# Changes to a minibinder against a Psychroflexus rhodanese domain-containing protein

Target, the rhodanese domain-containing protein from Psychroflexus: MEILKNKILKPFVNISIASFLLVSCNFGNSQIEIVTSDEMEYLILADSVQLIDVRSFEDFQNKHIKGAQSIVFDSDFEENIQLLDKTKPVAVYCRTGRRSKECSQILKDQGFTKIYELKGGLEKWEYQDLLIESNTDVEN

Starting binder: HEEGEEEREREERRREMRRARERMKELVEEGQERIREAIENGEDPDEVAEELMREVEGVGNPERYRSIIRFMNRELKEEAQ

Predicted complex (target, then binder):
């Protein structure tokens, strides 16, 4: 039994299957987290995240959270997220939060290790002074 | 007559939101430094978070500040692991 410990560990590390499993376990606890508006405000202010808006570009131009990048959830999404730094956390939002779940899973599958989802999407965002809006006739 | 009370209320609310945001930015910058320092020195970061919560008690929406301080403390403790 003791002889097997040393010999088995060396070859299996080279075989890589065990290495993959160990790496997965070590990364597990906080890869995707749902956050509130307050928590997202912290992440933005701390400059802790790459903030992405996965809505259409037209919706982004009309109104988005300050500091967000437009990366539309479409057939090019997986390619376009490769421009992001995978060593830094990513925060994702859409209109209601529904599409963000799919986007978060794709980000995780593509090697992003920390991902935040905005609960309720832009629809529930509470901080008007952190919104960038196009020129709307707020004259309201 | 279109300006009136609604416009003044809207402007006042925007000013309050700007002040709250500036205070929040100061809280985040100072809080991160204090909590990281406590962790580095082997002190209790939860105690620092409680101090931060007391320092913001008089500010408009105290639950917002407490929520952010709790989240900040948790994130920084995870960062240190």
């Amino acid at each position: 039994m003791e002889i097997l410990k040393n010999k088995i560990l060396k070859p299996f590390v080279n075989i890589s299957i065990a290495s993959f499993l160990l790496v997965s376990c070590n990364f597990g606890n906080s890869q995707i987290e749902i956050v509130t508006s307050d928590e997202m405000e912290y992440l933005i202010l701390a400059d802790s995240v790459q903030l992405i808006d996965v809505r259409s570009f037209e919706d982004f131009q009309n109104k988005h959270i300050k500091g967000a990048q437009s990366i539309v959830f479409d057939s090019d999404f997986e390619e376009n997220i490769q421009l992001l730094d995978k060593t830094k956390p990513v925060a994702v939002y859409c209109r209601t939060g529904r599409r963000s779940k799919e986007c978060s899973q794709i980000l995780k599958d593509q090697g992003f290790t920390k991902i935040y989802e905005l609960k309720g999407g832009l629809e529930k965002w509470e901080y008007q002074d952190l919104l960038i809006e196009s020129n709307t006739d707020v004259e309201n | 007559h279109e300006e009136g009370e609604e416009e003044r209320e809207r402007e006042e609310r925007r000013r309050e939101m700007r002040r709250a945001r500036e205070r929040m930015k100061e809280l985040v910058e100072e809080g991160q430094e204090r909590i990281r320092e406590a962790i580095e020195n082997g002190e209790d970061p939860d105690e620092v978070a409680e101090e931060l919560m007391r320092e913001v008690e008089g500010v408009g929406n105290p639950e917002r500040y407490r929520s952010i301080i709790r989240f900040m403390n948790r994130e920084l403790k995870e960062e240190a692991q």

All structures here were modelled, and every effect on binding was predicted from those models rather than measured.

## Trial 1: methionine 17 to serine, methionine 72 to leucine

Predicted affinity was much lower than for the starting binder, the first baseline. In binder helix 1, Met17 had rested against the target's Gln128 and Asp129, whereas the short serine only grazed Asp129. In helix 3, Leu72 kept methionine's contact with target Tyr42. The binder shifted and lost its packing on target Leu45, though either change could have caused this.

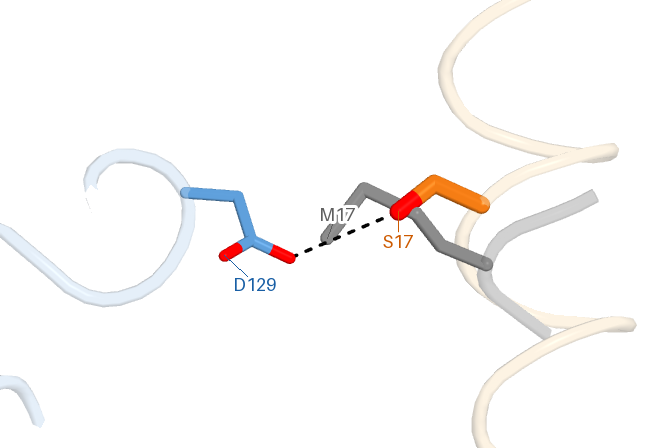
Binder methionine 17 to serine near target Asp129, with the old binder overlaid on the new pose, the old side chain gray, the new one orange and target residues blue. Each close-up shows one of several predicted models, with close polar atoms joined by dashes; the text counts only contacts that most of the models share.

## Trial 2: methionine 17 to asparagine, glutamine 32 to tyrosine

This pair gave a lower predicted affinity. Neither new helix 1 residue held a steady contact, so Met17's packing and Gln32's hydrogen bond to target Tyr42 both disappeared. The binder moved, and its Met24 and Val28 came away from target Leu45, suggesting that helix 1 had loosened.

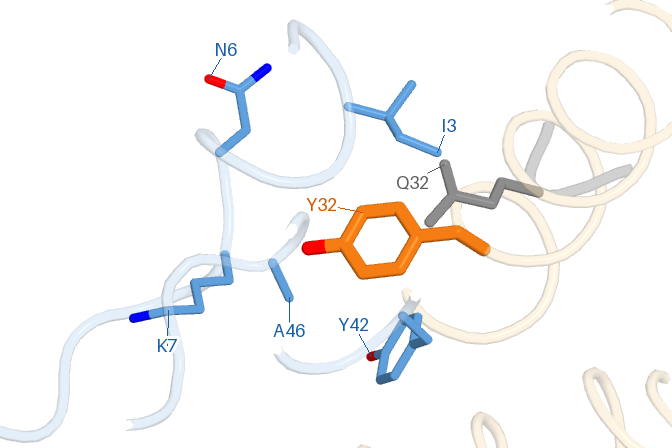
Binder glutamine 32 to tyrosine, with target Tyr42, Ala46 and nearby residues.

## Trial 3: arginine 64 to tryptophan, glutamate 75 to histidine

Predicted affinity fell far below the baseline. In helix 3, Arg64 had formed a salt bridge with target Glu41 and a hydrogen bond with Tyr127, but tryptophan engaged only Asp38. His75 kept the hydrogen bond to target Tyr116 and added packing on Tyr42, Leu43 and Ser48. Those gains apparently could not offset the losses, which included helix 1's hold on target Leu45 as the pose shifted.

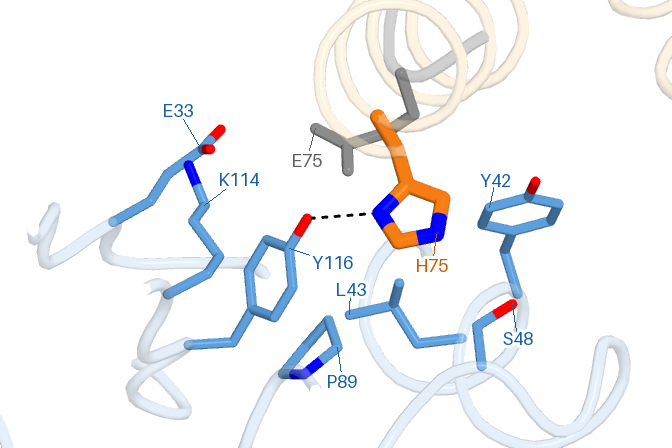
Binder glutamate 75 to histidine among target Tyr42, Leu43, Ser48 and Tyr116.

## Trial 4: arginine 74 to tyrosine, glutamate 78 to glutamine

Predicted affinity was essentially unchanged, and the baseline stayed. Two salt bridges near the end of helix 3 were lost, from Arg74 to target Glu33 and from Glu78 to target Lys114. Such peripheral charge pairs may contribute little because water competes for them.

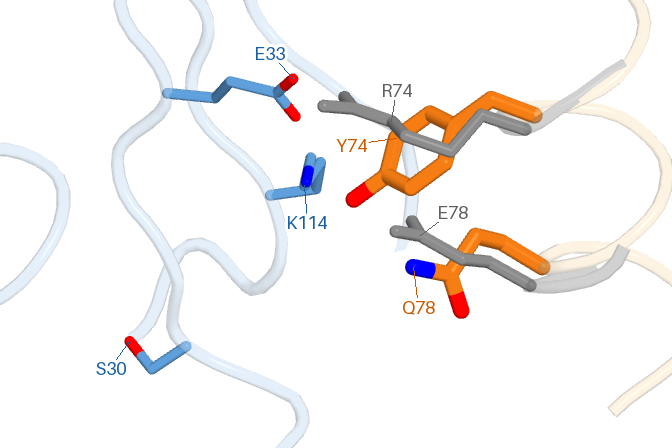
Binder arginine 74 to tyrosine and glutamate 78 to glutamine, near target Glu33 and Lys114.

## Trial 5: methionine 24 to glutamate, arginine 64 to tyrosine

The variant had a much lower predicted affinity. Met24 had lain against target Leu45, whereas glutamate brought a negative charge close to target Glu41. Tyr64 still packed on target Asp38 and Tyr127, but offered Glu41 a hydrogen bond in place of a salt bridge. Charge repulsion and lost hydrophobic packing were plausible causes.

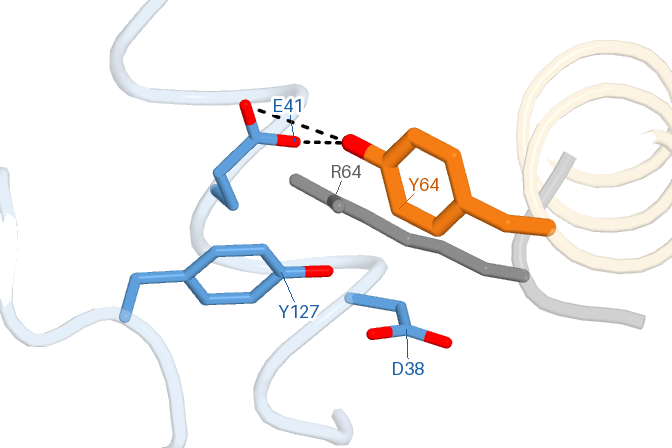
Binder arginine 64 to tyrosine beside target Asp38, Glu41 and Tyr127.

## Trial 6: arginine 21 to histidine, methionine 53 to leucine

Predicted affinity was higher, and this design became the baseline. Arg21 in helix 1 had formed a salt bridge with target Asp129, but also sat near the positive Lys66. The mostly neutral histidine packed on Asp129 without that repulsion, which may have helped. Binder Ser67 also gained a hydrogen bond to target Asp38. Position 53, in helix 2, made no steady target contact with either side chain, though an indirect contribution could not be excluded.

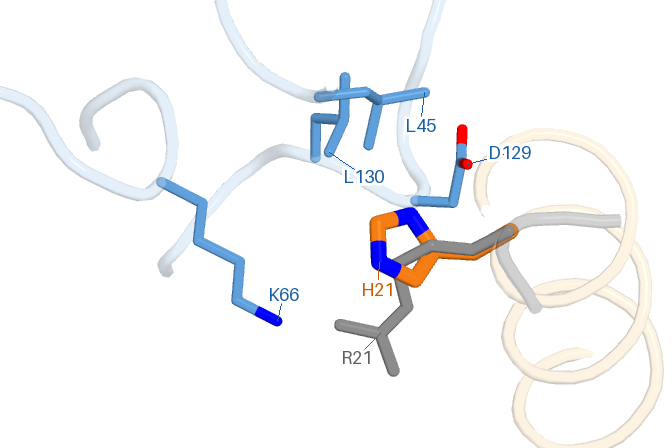
Binder arginine 21 to histidine near target Lys66, Asp129 and Leu130, with the old binder overlaid on the new pose.

## Trial 7: arginine 64 to histidine, serine 67 to histidine

The two histidines left predicted affinity about level and were not kept. Baseline Arg64 now formed salt bridges with target Glu41 and Asp129. In a shifted pose, His64 instead hydrogen-bonded to Glu41 and Tyr127, while His67 traded serine's bond to target Asp38 for one to Glu39. This acidic surface seemed to accept more than one polar arrangement.

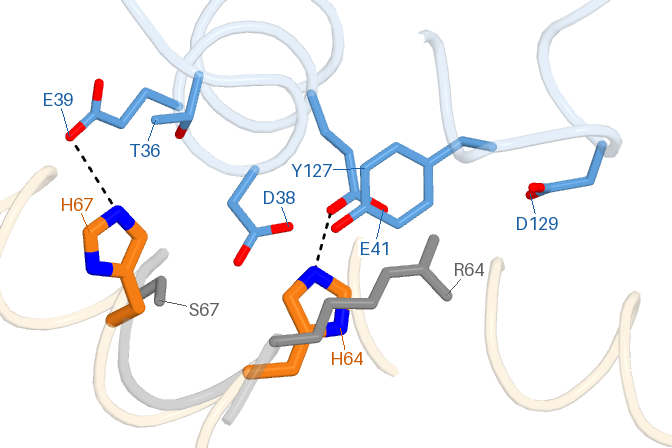
Binder arginine 64 and serine 67, each changed to histidine, by target Asp38, Glu39, Glu41 and Tyr127.

## Trial 8: isoleucine 68 to tyrosine, phenylalanine 71 to leucine

Predicted affinity was far lower, and the binder could not be placed reliably. In helix 3, Ile68 had fitted against target Asp38, Glu41 and Tyr42, while Phe71 covered Val35, Glu39, Tyr42 and Leu43. Enlarging one and shrinking the other may have spoiled the fit around Tyr42.

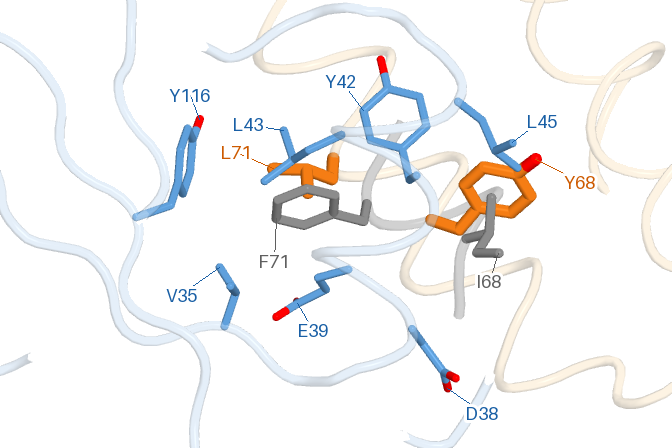
Binder isoleucine 68 to tyrosine and phenylalanine 71 to leucine, with target Val35, Asp38, Tyr42 and Leu43.

## Trial 9: methionine 17 to tyrosine, arginine 64 to leucine

There was little difference in predicted affinity, so the baseline stood. Leu64 packed on target Asp38 without arginine's salt bridges, and Tyr17 lay against target Glu126 and Tyr127. As the binder shifted, its Arg14 and Arg18 formed salt bridges with target Asp129, perhaps compensating for the lost ones.

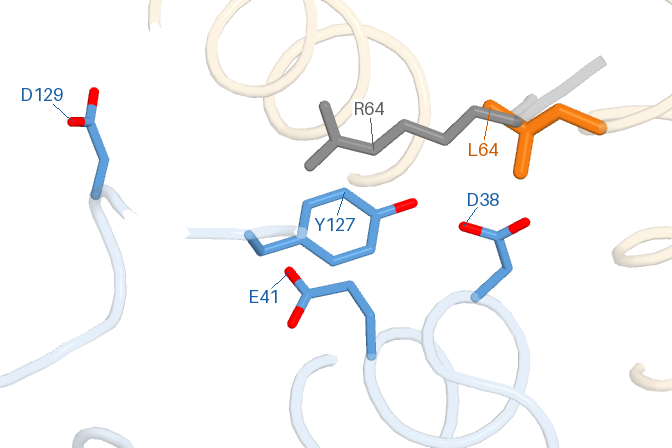
Binder arginine 64 to leucine near target Asp38, Glu41, Tyr127 and Asp129.

## Trial 10: alanine 20 to valine, tyrosine 65 to lysine

These changes led to a higher predicted affinity, and both joined the baseline. Ala20 in helix 1 had made no steady target contact, but the larger valine reached target Asp129. Position 65 in helix 3 lacked a steady target contact before and after. Valine offered the more visible explanation, although it was not tested alone and other contacts faded, including binder His21 on Asp129 and Met24 on target Leu45.

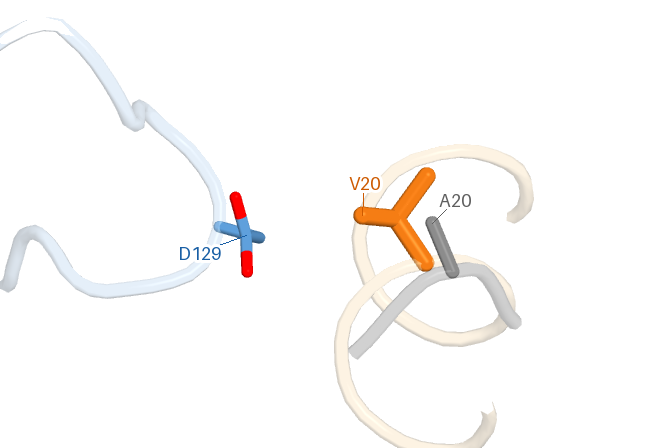
Binder alanine 20 to valine beside target Asp129.

## Trial 11: methionine 24 to serine, valine 28 to threonine

Predicted affinity was sharply lower. Ser24 lost even methionine's light touch on target Glu41 and Leu45. Val28 had nestled against target Tyr42, Leu45 and Ala46, but threonine, similar in shape, kept only Tyr42. Hydroxyl groups probably suited this hydrophobic patch poorly. Binder Arg64 also lost its salt bridge to Glu41.

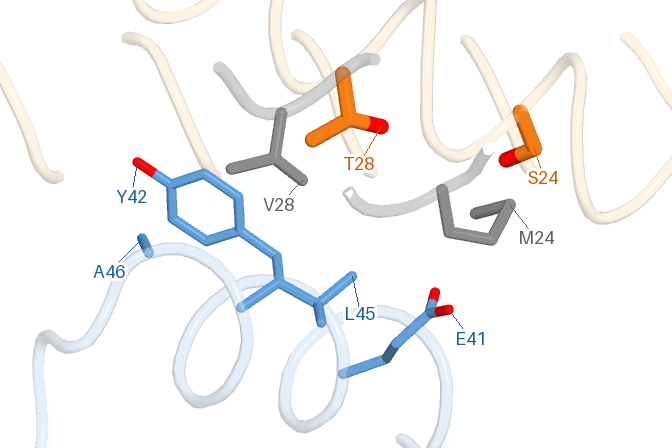
Binder methionine 24 to serine and valine 28 to threonine, facing target Glu41, Tyr42, Leu45 and Ala46.

## Trial 12: arginine 64 to methionine, serine 67 to lysine

The result was a far lower predicted affinity, with no dependable binding pose. Methionine could not reproduce Arg64's salt bridges, and a long lysine replaced the small serine bonded to target Asp38. Since leucine had been tolerated at 64 in trial 9, losing that charge was unlikely to be the whole explanation.

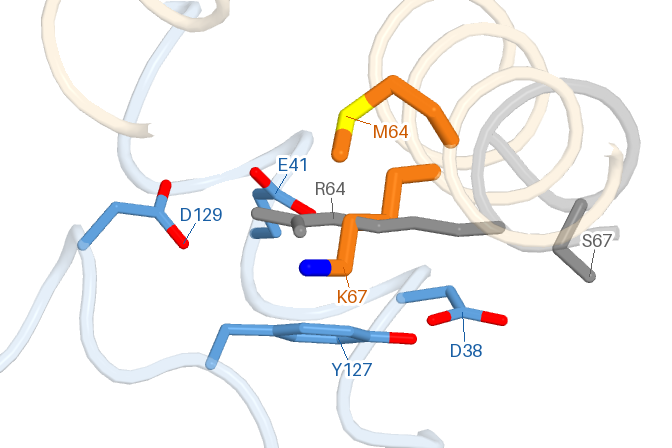
Binder arginine 64 to methionine and serine 67 to lysine, overlaid on the earlier pose near target Asp38, Glu41, Tyr127 and Asp129.

## Trial 13: methionine 17 to phenylalanine, valine 28 to isoleucine

Predicted affinity came out much lower. Ile28 touched the same target residues as valine had. Phe17 kept target Asp129 but lost Gln128, and binder Val20 came off Asp129. These modest differences did not explain so large a fall.

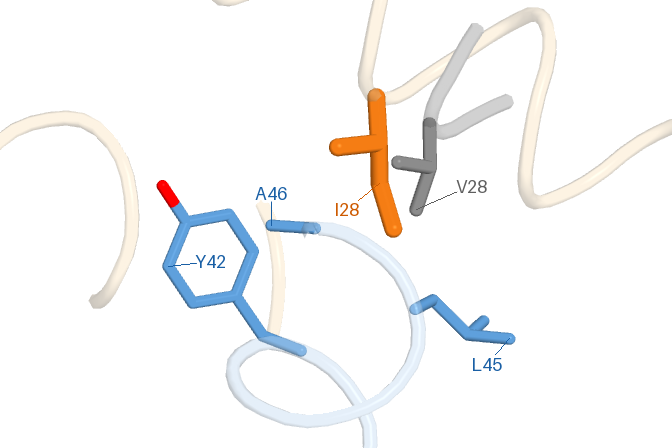
Binder valine 28 to isoleucine against target Tyr42, Leu45 and Ala46.

## Trial 14: valine 20 to phenylalanine, phenylalanine 71 to tyrosine

Here predicted affinity was far lower than the baseline's. The binder shifted, and Phe20 lost valine's contact with target Asp129. Tyr71 kept target Glu39 but left Val35, Tyr42 and Leu43, possibly because its hydroxyl was unwelcome among those largely nonpolar side chains.

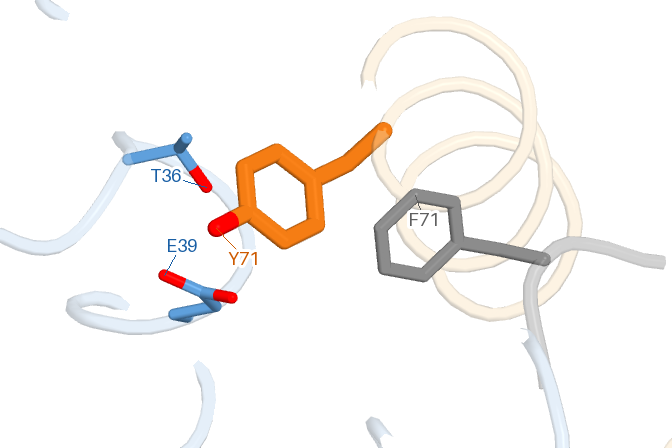
Binder phenylalanine 71 to tyrosine near target Thr36 and Glu39, with the old binder overlaid on the new pose.

## Trial 15: methionine 24 to phenylalanine, glutamine 32 to phenylalanine

With two new rings on helix 1, predicted affinity was much lower and the pose was uncertain. Phe32 could not supply glutamine's hydrogen bond to target Tyr42, and Phe24 put a rigid ring where a flexible methionine had brushed target Glu41 and Leu45. Either might have disturbed the fit.

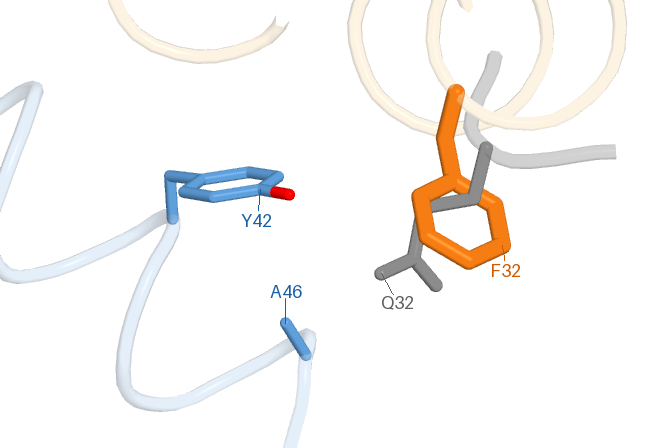
Binder glutamine 32 to phenylalanine near target Tyr42 and Ala46.

## Trial 16: phenylalanine 71 to isoleucine, glutamate 78 to arginine

Predicted affinity held roughly steady, and neither change was adopted. Ile71 gave up target Val35 and Leu43 but kept Glu39 and Tyr42 and added Asp38, so a ring did not appear essential. Glu78 had only grazed target Lys114. Arginine formed a salt bridge with target Glu33 while sitting near the like-charged Lys114, effects that may have cancelled.

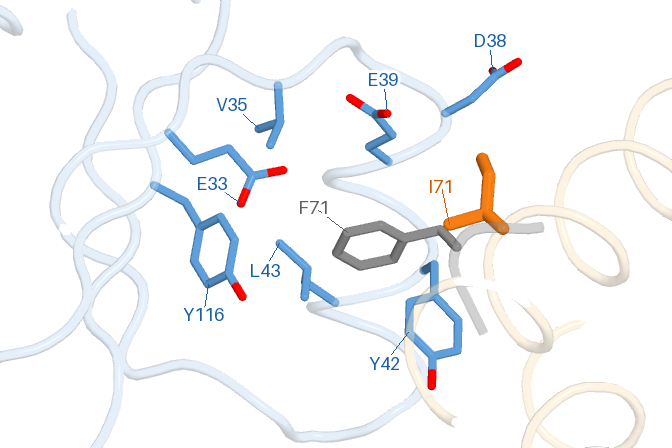
Binder phenylalanine 71 to isoleucine among target Val35, Asp38, Glu39, Tyr42 and Leu43.

## Trial 17: glutamine 32 to phenylalanine, arginine 64 to valine

This combination had a far lower predicted affinity, and no trustworthy pose emerged. Neither nonpolar side chain could replace the polar links, from Gln32 to target Tyr42 and from Arg64 to target Glu41 and Asp129. Phe32 had also featured in trial 15, making it a suspect, though it was never tested alone.

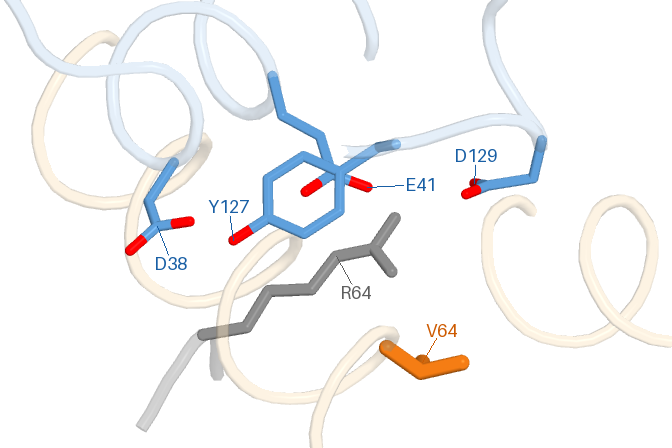
Binder arginine 64 to valine, overlaid on the earlier pose near target Asp38, Glu41, Tyr127 and Asp129.

## The final design

The best design came from trial 10, with a much higher predicted affinity than the start and a confidently modelled interface. It carried alanine 20 to valine, arginine 21 to histidine, methionine 53 to leucine and tyrosine 65 to lysine. In its model, binder His21 packed against and hydrogen-bonded to target Lys66.

Final binder: HEEGEEEREREERRREMRRVHERMKELVEEGQERIREAIENGEDPDEVAEELLREVEGVGNPERKRSIIRFMNRELKEEAQ

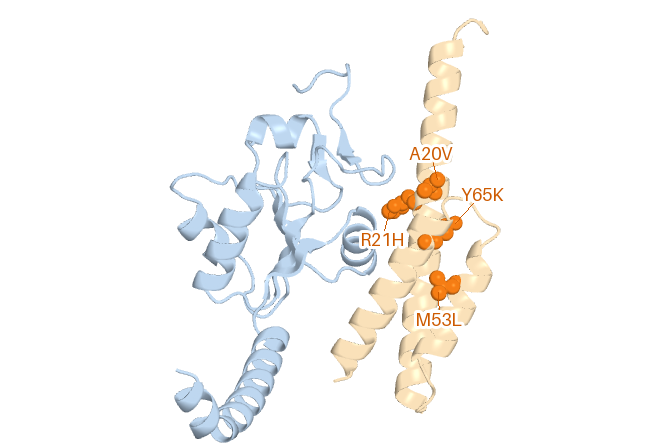
The final complex, with the target pale blue, the binder pale orange and side chains that differ from the start as orange spheres.

## What the predictions favored

Changes always came in pairs, so preferences at single positions remained inferences. The interface centred on target Tyr42, contacted by binder Val28, Gln32, Ile68, Phe71, Met72 and Glu75. The predictions favored a compact hydrophobic residue at 28, isoleucine at 68, a nonpolar phenylalanine or isoleucine at 71, and glutamine's hydrogen bond at 32. Methionine was best left at 24.

The target's acidic Asp38, Glu39, Glu41 and Asp129 suited hydrogen-bond donors and positive charge, supplied by binder Arg64 and Ser67. Histidines at both positions were tolerated, as was Leu64 when other arginines reached Asp129. Along the target loop holding Gln128 and Asp129, the predictions favored Met17 and the modest bulk of Val20, with histidine at 21 near target Lys66. The salt bridges from binder positions 74 and 78 appeared dispensable.

The changes to avoid were those that accompanied lower predicted affinity: small polar residues or phenylalanine at 17, aromatic rings at 20, 24, 32, 64 or 68, and glutamate or serine at 24. The same held for threonine or isoleucine at 28, methionine or valine at 64, lysine at 67, and tyrosine or leucine at 71.